Q: Which residue stands out at the site on this target, a bacterial VOC domain-containing protein?

A: A histidine on a strand, keeping company with three phenylalanines. Arginines and acidic residues supply much of the remaining surface. Every structure and outcome here comes from a structural model, so the effects are plausible predictions that no measurement has confirmed.

Q: Here is the target: MDEQIERLVEDFESGRLSRRQLVRHLAAAAAALAVGARPAAGRGDDEHTFRATGIDHLALRVTDVDRSRRFYERHLGLAATRCSADLCFLDCGDDFLALFRGPRPGLDHFSFAVEGFRPDDAVARLEAAGLAPRRRENRVYFDDPDGLEVQVSPGG

And here is the starting minibinder: SENAEAFLEALKFFKEKGYIDEELLEEYEKAKEALEKDLIAESLKAFADLFSKISQKNPNFKKDFLEFVKEMKKKEPEKFKNFLLDFLMIMEI

Co-folded model of the target and the binder:
């Protein structure tokens, strides 16, 4: 444990790890120490339909794609990567913001990367949970309780 | 918009090739109506949904679709200028 922590600190100081990565590794090490005395068996995956690992993207409807692109570039420093007259992707770290041209501004959907994603499996899991999945190739959508559209995906 | 016209041509291709069966007719009409009304978010989602369902039922569909895109980029380059990019972006979301 002390040897592992020293290695993690060395990796951070050398630039091989980011500050965020270092914090995640130290949190995992602390959890392992807490469990090592007498592991409390977790509930396992039967308590969760999926294990989300991050947000993959947000998708907004906007009335003017180019105007919104310029706004997010100017005020948040997002980098436009693929844009057309009706669609634009703006990178934000490992995630992205998608802009669609549409008449009703708002959230179109948001996407979570989930562990072990496979489209047929995701459909089966959501149906077993009493939800109504909608599959589009390598993405699966469903509604939250307020009607907000959620996507699960393999992520980047 | 120019994208709506190209996507309407793609829908026409799907129907003329016999890819729109009775089970898919409602989805086809939904996508067509949204494109005709220039409802981009709704039309792109409906198109992606339809594309996915056709592809699952027809193993040669993606090949036929790519051949269609190649032909239309040659015949109507301005109409199809951004079609493949927009299509690939739709399939990522």
């Amino acid at each position: 444990m002390d040897e592992q922590i020293e290695r993690l600190v060395e990796d951070f100081e050398s630039g091989r790890l980011s500050r965020r990565q270092l914090v995640r590794h130290l949190a995992a090490a602390a959890a392992a120490l807490a469990v090592g005395a007498r592991p409390a068996a977790g509930r396992g995956d039967d308590e969760h339909t999926f294990r989300a690992t991050g947000i993959d993207h947000l998708a907004l409807r906007v009335t003017d794609v180019d105007r919104s692109r310029r706004f997010y570039e100017r005020h948040l420093g997002l980098a436009a990567t693929r844009c057309s007259a009706d669609l634009c992707f703006l990178d934000c770290g490992d995630d992205f913001l998608a802009l669609f041209r549409g008449p009703r501004p708002g959230l179109d959907h948001f996407s979570f990367a989930v562990e072990g994603f496979r489209p047929d499996d995701a459909v089966a899991r959501l149906e077993a949970a009493g939800l109504a999945p909608r599959r589009r190739e390598n993405r699966v959508y469903f509604d939250d309780p307020d009607g907000l559209e959620v996507q699960v995906s393999p992520g980047g | 918009s120019e994208n709506a016209e190209a996507f309407l041509e793609a829908l026409k291709f799907f129907k003329e090739k016999g890819y729109i069966d009775e089970e898919l007719l409602e989805e086809y009409e939904k996508a067509k109506e949204a494109l005709e009304k220039d409802l981009i978010a709704e039309s792109l989602k409906a198109f992606a949904d339809l594309f996915s369902k056709i592809s699952q039922k027809n193993p040669n569909f993606k090949k036929d679709f790519l051949e269609f895109v190649k032909e239309m980029k040659k015949k109507e380059p301005e109409k199809f200028k951004n079609f493949l990019l927009d299509f690939l972006m739709i399939m990522e979301i």

How do they meet?

A: Mainly through the binder's third and fifth helices. Its terminal Ile93 rests against that histidine, the target's His57, along with Phe89, Phe96 and Phe100. Each round makes swaps in the parent, the best binder so far.

Q: What comes of L44F/K45Y/Q56D?

A: It scores below the parent. On the parent's third helix, Leu44 touches target Leu87, Lys45 forms salt bridges with target Asp108 and Glu149, and Gln56 grazes target Arg135. Tyrosine cannot replace the lysine's charge, which may matter, but the variant has no reliable placement to inspect.

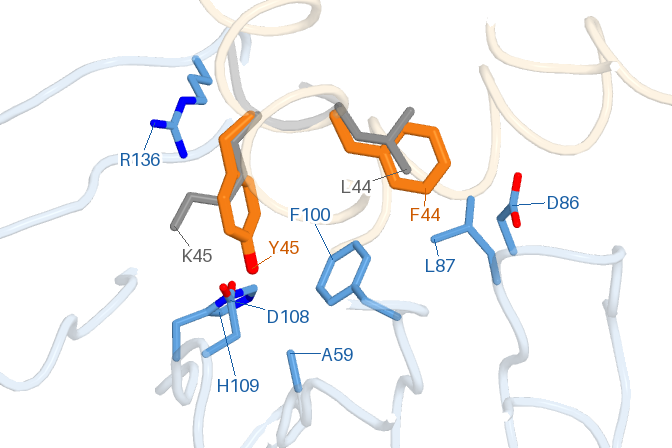
K45Y/L44F overlaid on the parent's pose near target Leu87 and Asp108, with old side chains gray, new ones orange and target residues blue. Only one of the repeated predictions is pictured each time, with dashes for its possible hydrogen bonds; some don't hold up in repeat predictions, and the text doesn't count them.

Q: And E92Q/I93L, at the binder's tip?

A: Predicted binding is weaker. In the parent, Glu92 hydrogen-bonds through its backbone to target Arg139, and Ile93 does likewise to target Tyr141 and Gln151. The swaps remove a charge and move a side-chain branch, but the model cannot place this variant with confidence, so the cause stays open.

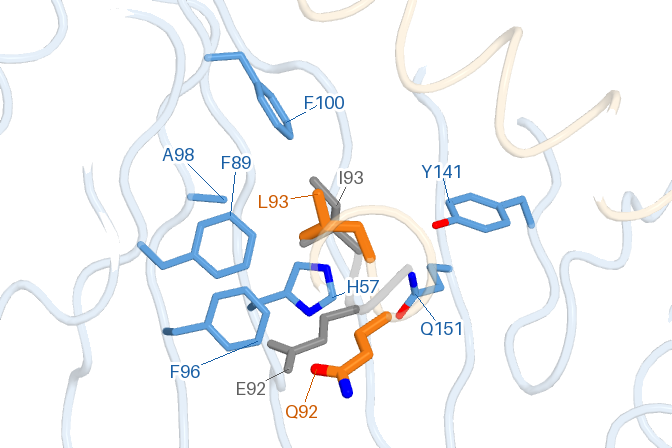
I93L/E92Q beside target His57, Phe89, Phe96 and Phe100.

Q: How does I40T/A41S/I93E fare?

A: It underperforms badly in silico, with no dependable pose. The parent's Ile40 lies against target Asp86 and Arg101, and its Ala41 against target Arg61 and Phe100. All three swaps make nonpolar contacts polar, and putting glutamate among the target's phenylalanines is probably costly.

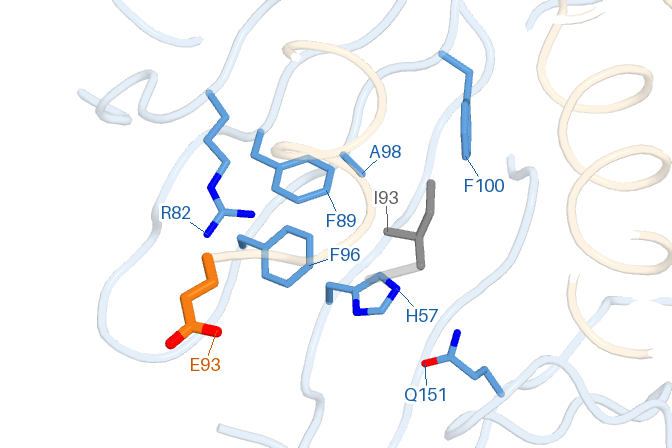
I93E overlaid on the parent's pose among target His57, Phe89 and Phe96.

Q: What about N82K/D86F, on the fifth helix?

A: It scores about level with the parent, which stays. Binder position 82 has no lasting contact either way. The new Phe86 keeps the contact with target Leu87 and adds target Asp86, while binder Ala41 loses target Arg61. The larger side chain brings no evident net benefit.

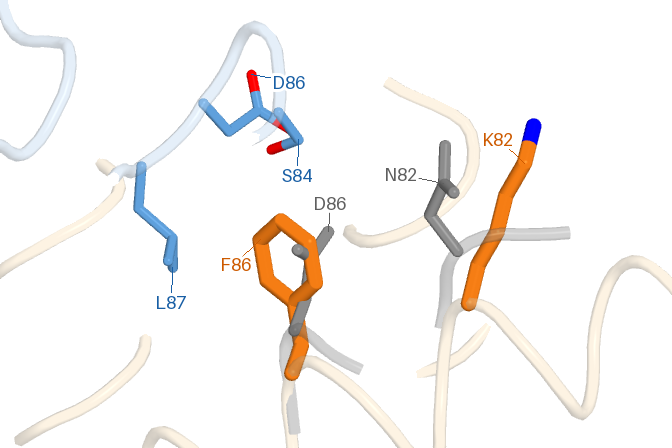
D86F/N82K with target Ser84, Asp86 and Leu87.

Q: Where does S1E/S52R/M91R/I93L land?

A: It scores below the parent. There, binder Ser1 hydrogen-bonds to target Asp86, Ser52 sits against target Arg136 and Glu137, and Met91 also touches that glutamate. New arginines might crowd this patch or repel Arg136, though the variant's placement is too uncertain to tell.

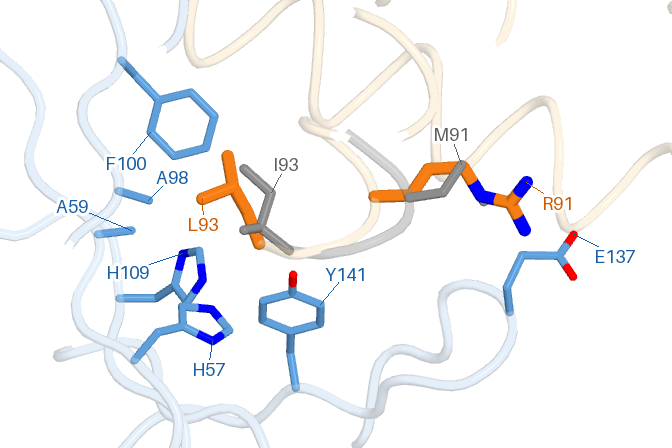
I93L/M91R overlaid on the parent's pose, with target His57, Phe100 and Glu137.

Q: What happens with K45R/L85Q/I93L?

A: Predicted binding is stronger, and this becomes the parent. Binder Leu93 keeps isoleucine's contacts, reaches target Ala98 and adds a backbone hydrogen bond to target His109. Binder Arg45 preserves both salt bridges, although it nears target Arg136, while Gln85 only brushes target Arg82, where leucine had packed. A better-seated tip could explain the gain, but I93L also appears in two losing variants, so it guarantees nothing alone.

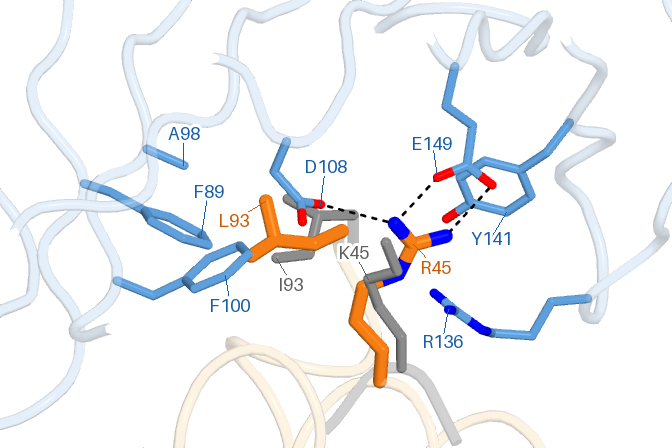
I93L/K45R with target Ala98, Phe100, Asp108 and Glu149.

Q: How about M89T/I90V/E92R?

A: That underperforms the new parent in silico, and no trustworthy pose emerges. The parent's Met89 spans target Arg82, Leu87, Cys88 and Phe89, a patch threonine is probably too short to cover. Binder Ile90 had only skimmed the target, and E92R puts a positive charge where the backbone had met target Arg139.

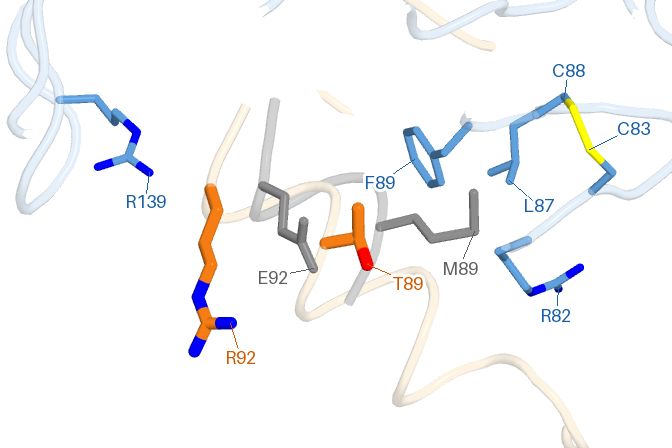
E92R/M89T near target Arg82, Leu87, Phe89 and Arg139.

Q: And E42D/S43G/I90V?

A: It scores far above the parent, and all three swaps carry forward. Binder Asp42 forms a salt bridge with target Arg104, where glutamate had no steady partner. Binder Val90 settles against target Phe100 and hydrogen-bonds through its backbone to target Arg136. Binder position 43 stays out of contact, and Gln85 gains a bond to the backbone of target Cys83. The shorter side chains may permit a closer fit, though no swap is tested alone.

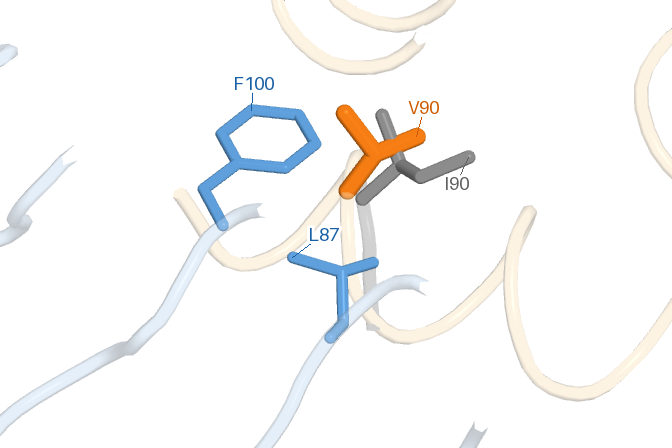
I90V beside target Leu87 and Phe100.

Q: What does L39M/D86E do?

A: It outperforms the parent in silico and replaces it. In a binder loop, Met39 touches target Pro103 as leucine did. Binder Glu86 keeps the hydrogen bond to target Ser84 and now also lies against that serine and target Leu87. Its extra reach may help, even though it remains near the like charge of the target's own Asp86.

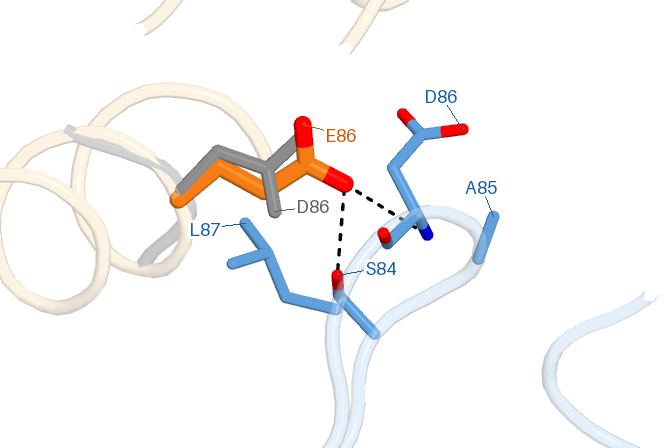
D86E with target Ser84, Ala85, Asp86 and Leu87.

Q: How does D38Y/L44W/A48E/Q85N compare?

A: Predicted binding is much weaker. Binder position 38 loses its salt bridge to target Arg101, and position 85 its bond to target Cys83. Binder Trp44 lies against target Asp86 and Leu87, whereas leucine touched Phe100. Binder Glu48 does gain salt bridges with target Arg136 and Arg139, but these apparently cannot repay the losses.

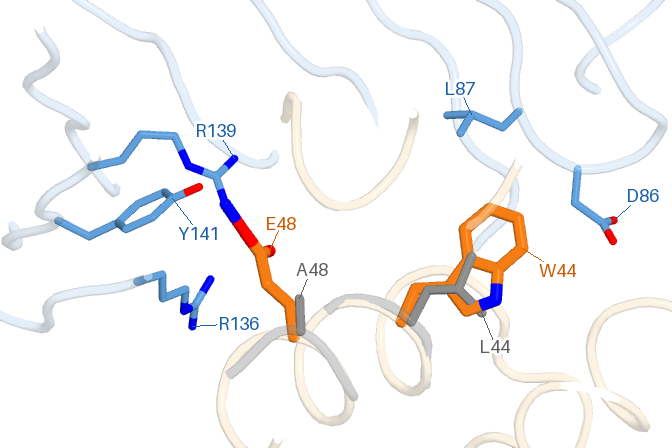
A48E/L44W near target Leu87, Arg136 and Arg139, with the parent overlaid on the new pose.

Q: What about E23D/D49N/K73M/N82D?

A: This round scores above the parent and takes its place. Binder positions 23, 73 and 82 make no consistent contact before or after. Binder Asn49 gives up a salt bridge with target Arg136, while binder Arg45 is no longer close to that arginine. Less repulsion might help, but the contacts do not clearly explain the gain.

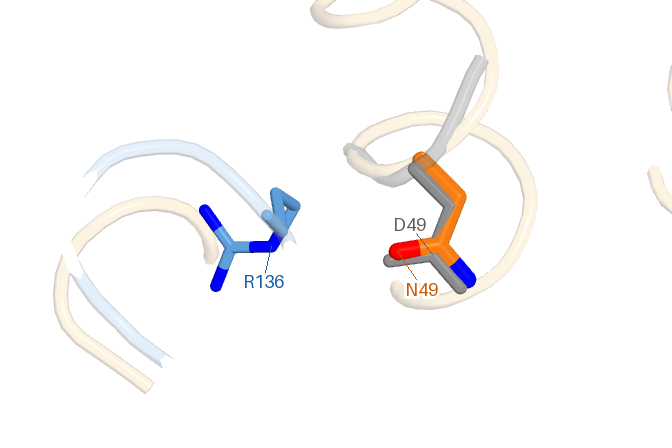
D49N beside target Arg136.

Q: What is the result of N3S/E92Y?

A: It underperforms by a wide margin in silico. Binder Ser3 retains the hydrogen bond to target Asp86. Binder Tyr92 keeps the backbone bond to target Arg139, but loses glutamate's salt bridge with target Arg82 and its packing against target Phe89. That suggests the acid is useful here.

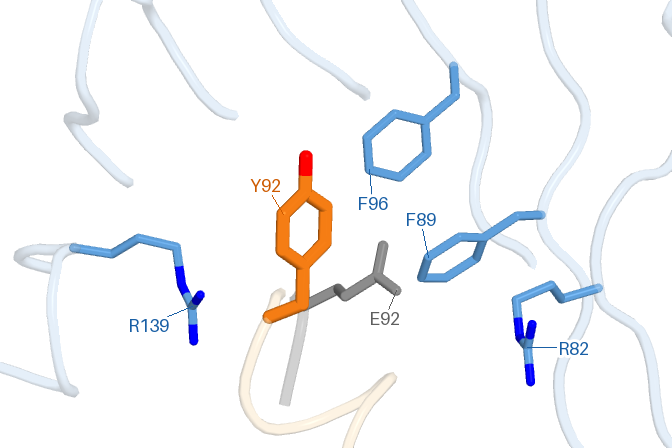
E92Y with target Arg82, Phe89 and Arg139.

Q: And L44V/Q85D/L93I?

A: Predicted binding weakens. Binder Val44 falls short of target Phe100, and binder Val90 leaves that ring too. Binder Asp85 trades the bond to target Cys83 for a salt bridge with target Arg82, while Ile93 adds packing against target His57 and His109. Uncovering Phe100 may outweigh those additions.

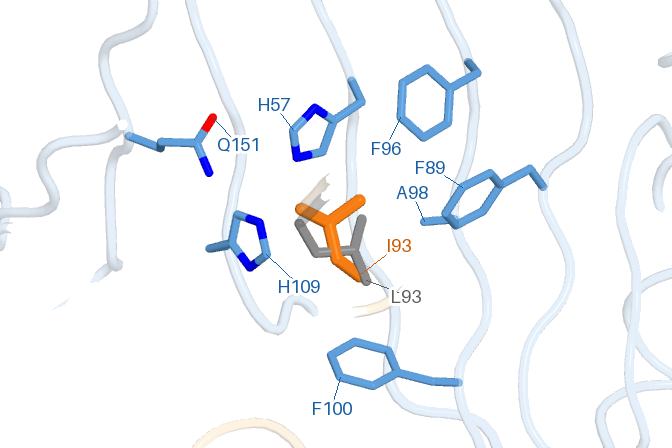
L93I among target His57, Phe89, Phe100 and His109.

Q: Where does M39L/I40D/D42E/A48L come out?

A: It scores far below the parent. Binder Glu42 loses the salt bridge to target Arg104, and Leu39 leaves target Pro103. Binder Asp40 still touches target Arg101 but no longer target Asp86, which may repel it. Binder Leu48 meets target Arg136 as alanine did. The result fits a preference for aspartate at 42, without isolating it.

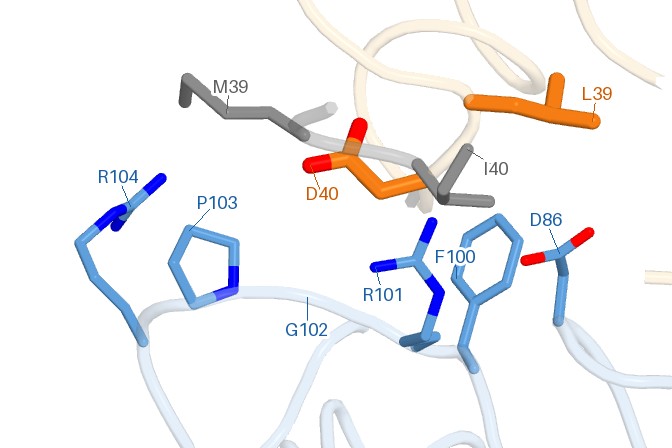
I40D/M39L near target Asp86, Arg101 and Pro103.

Q: What follows from A41V/R45T/V90W/E92D?

A: Much weaker predicted binding, and a shifted pose. Binder Thr45 loses the salt bridges to target Asp108 and Glu149, and Val41 lacks alanine's backbone-to-backbone bond with target Arg101. Binder Trp90 still touches target Phe100, and Asp92 adds a salt bridge with target Arg139. Added bulk at 41 and 90 may displace the binder, whose Asp38 and Met39 also lose their partners.

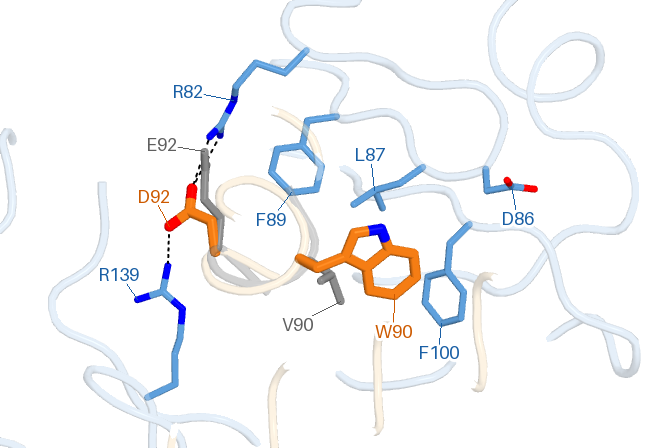
E92D/V90W with target Arg82, Leu87, Phe100 and Arg139.

Q: How does R45F/L93I do?

A: In silico, it underperforms the parent. Binder Phe45 still lies against target Phe100 and His109, but cannot form salt bridges with target Asp108 and Glu149. Binder Ile93 again adds contacts, while Leu44 loses Phe100. Packing at 45 seems a poor substitute for charge, although the swap at the tip may share the blame.

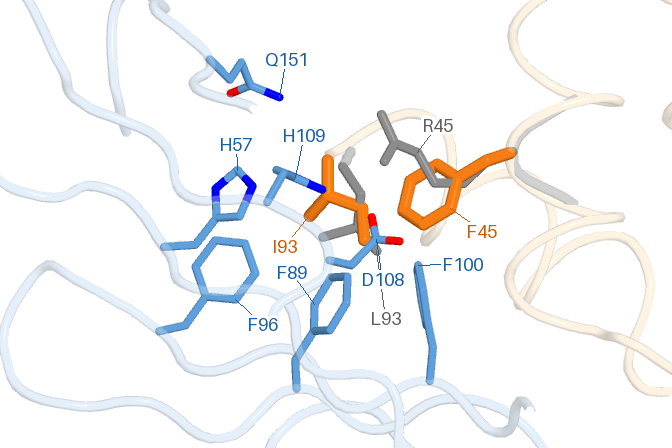
L93I/R45F with target His57, Phe100, Asp108 and His109.

Q: What about L44V/A48L?

A: The pair scores far below the parent. In the parent, Leu44 covers target Phe100 and Ala48 sits against target Arg136. Shrinking one and enlarging the other could spoil the third helix's fit, but the model settles on no convincing arrangement to confirm it.

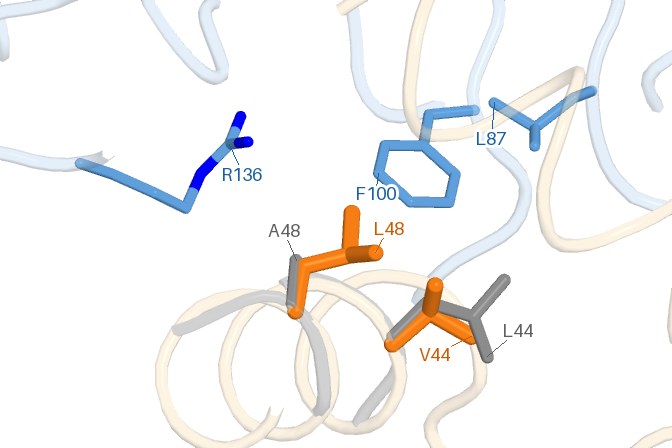
A48L/L44V overlaid on the parent's pose, with target Leu87, Phe100 and Arg136.

Q: And N3K/S52K?

A: Predicted binding is far weaker. Binder Lys3 turns a hydrogen bond with target Asp86 into a salt bridge. Binder Lys52, however, loses serine's hydrogen bond to target Glu137 and approaches target Arg139, while binder Lys53 ends up near target Arg136. Repulsion from these arginines is a plausible cause.

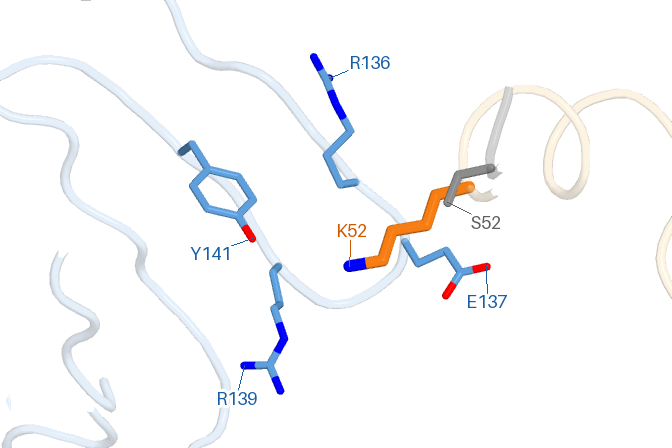
S52K beside target Arg136, Glu137 and Arg139.

Q: Which design is best overall?

A: The parent made by E23D/D49N/K73M/N82D, which also carries K45R/L85Q/I93L, E42D/S43G/I90V and L39M/D86E. It scores far above the start, and its interface is confidently predicted.

Its sequence is: SENAEAFLEALKFFKEKGYIDEDLLEEYEKAKEALEKDMIADGLRAFANLFSKISQKNPNFKKDFLEFVKEMMKKEPEKFKDFLQEFLMVMEL

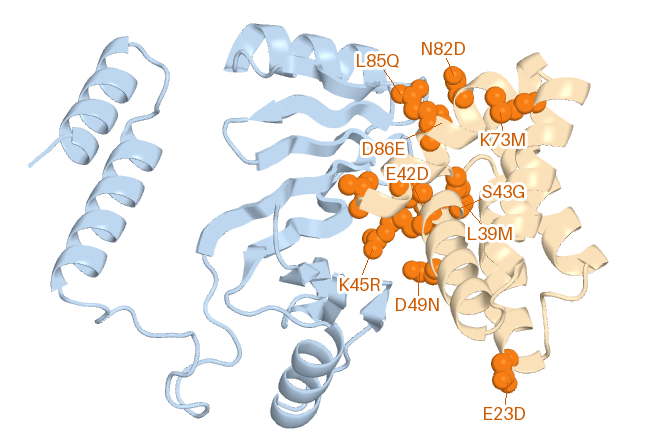
The final complex, with the target pale blue, the binder pale orange and side chains that differ from the start as orange spheres.

Q: So what does this target want from a binder?

A: Since the swaps come in groups, each preference is an inference. The predictions favor moderately sized nonpolar side chains over the target's aromatic patch. Binder Leu93 sits among the phenylalanines, its backbone bonded to target His109, Tyr141 and Gln151. Binder Met89 covers target Leu87 and Phe89, and binder Ala41, Leu44 and Val90 gather around target Phe100.

Around that core, they favor matched charges: a positive residue at binder 45 for target Asp108 and Glu149, and acids at binder 38, 42 and 92 for target Arg101, Arg104 and Arg82, respectively. Binder Gln85 and Glu86 supply hydrogen bonds to target Cys83 and Ser84, while small residues at binder 48 and 52 suit the surface by target Arg136.

The predictions argue against acids at binder 40 or 93, positive charge at 52 or 92, shortening 44 or 89, and extra bulk at 41, 44, 48 or 90. They also disfavor gaining a new salt bridge at the expense of established packing and hydrogen bonds.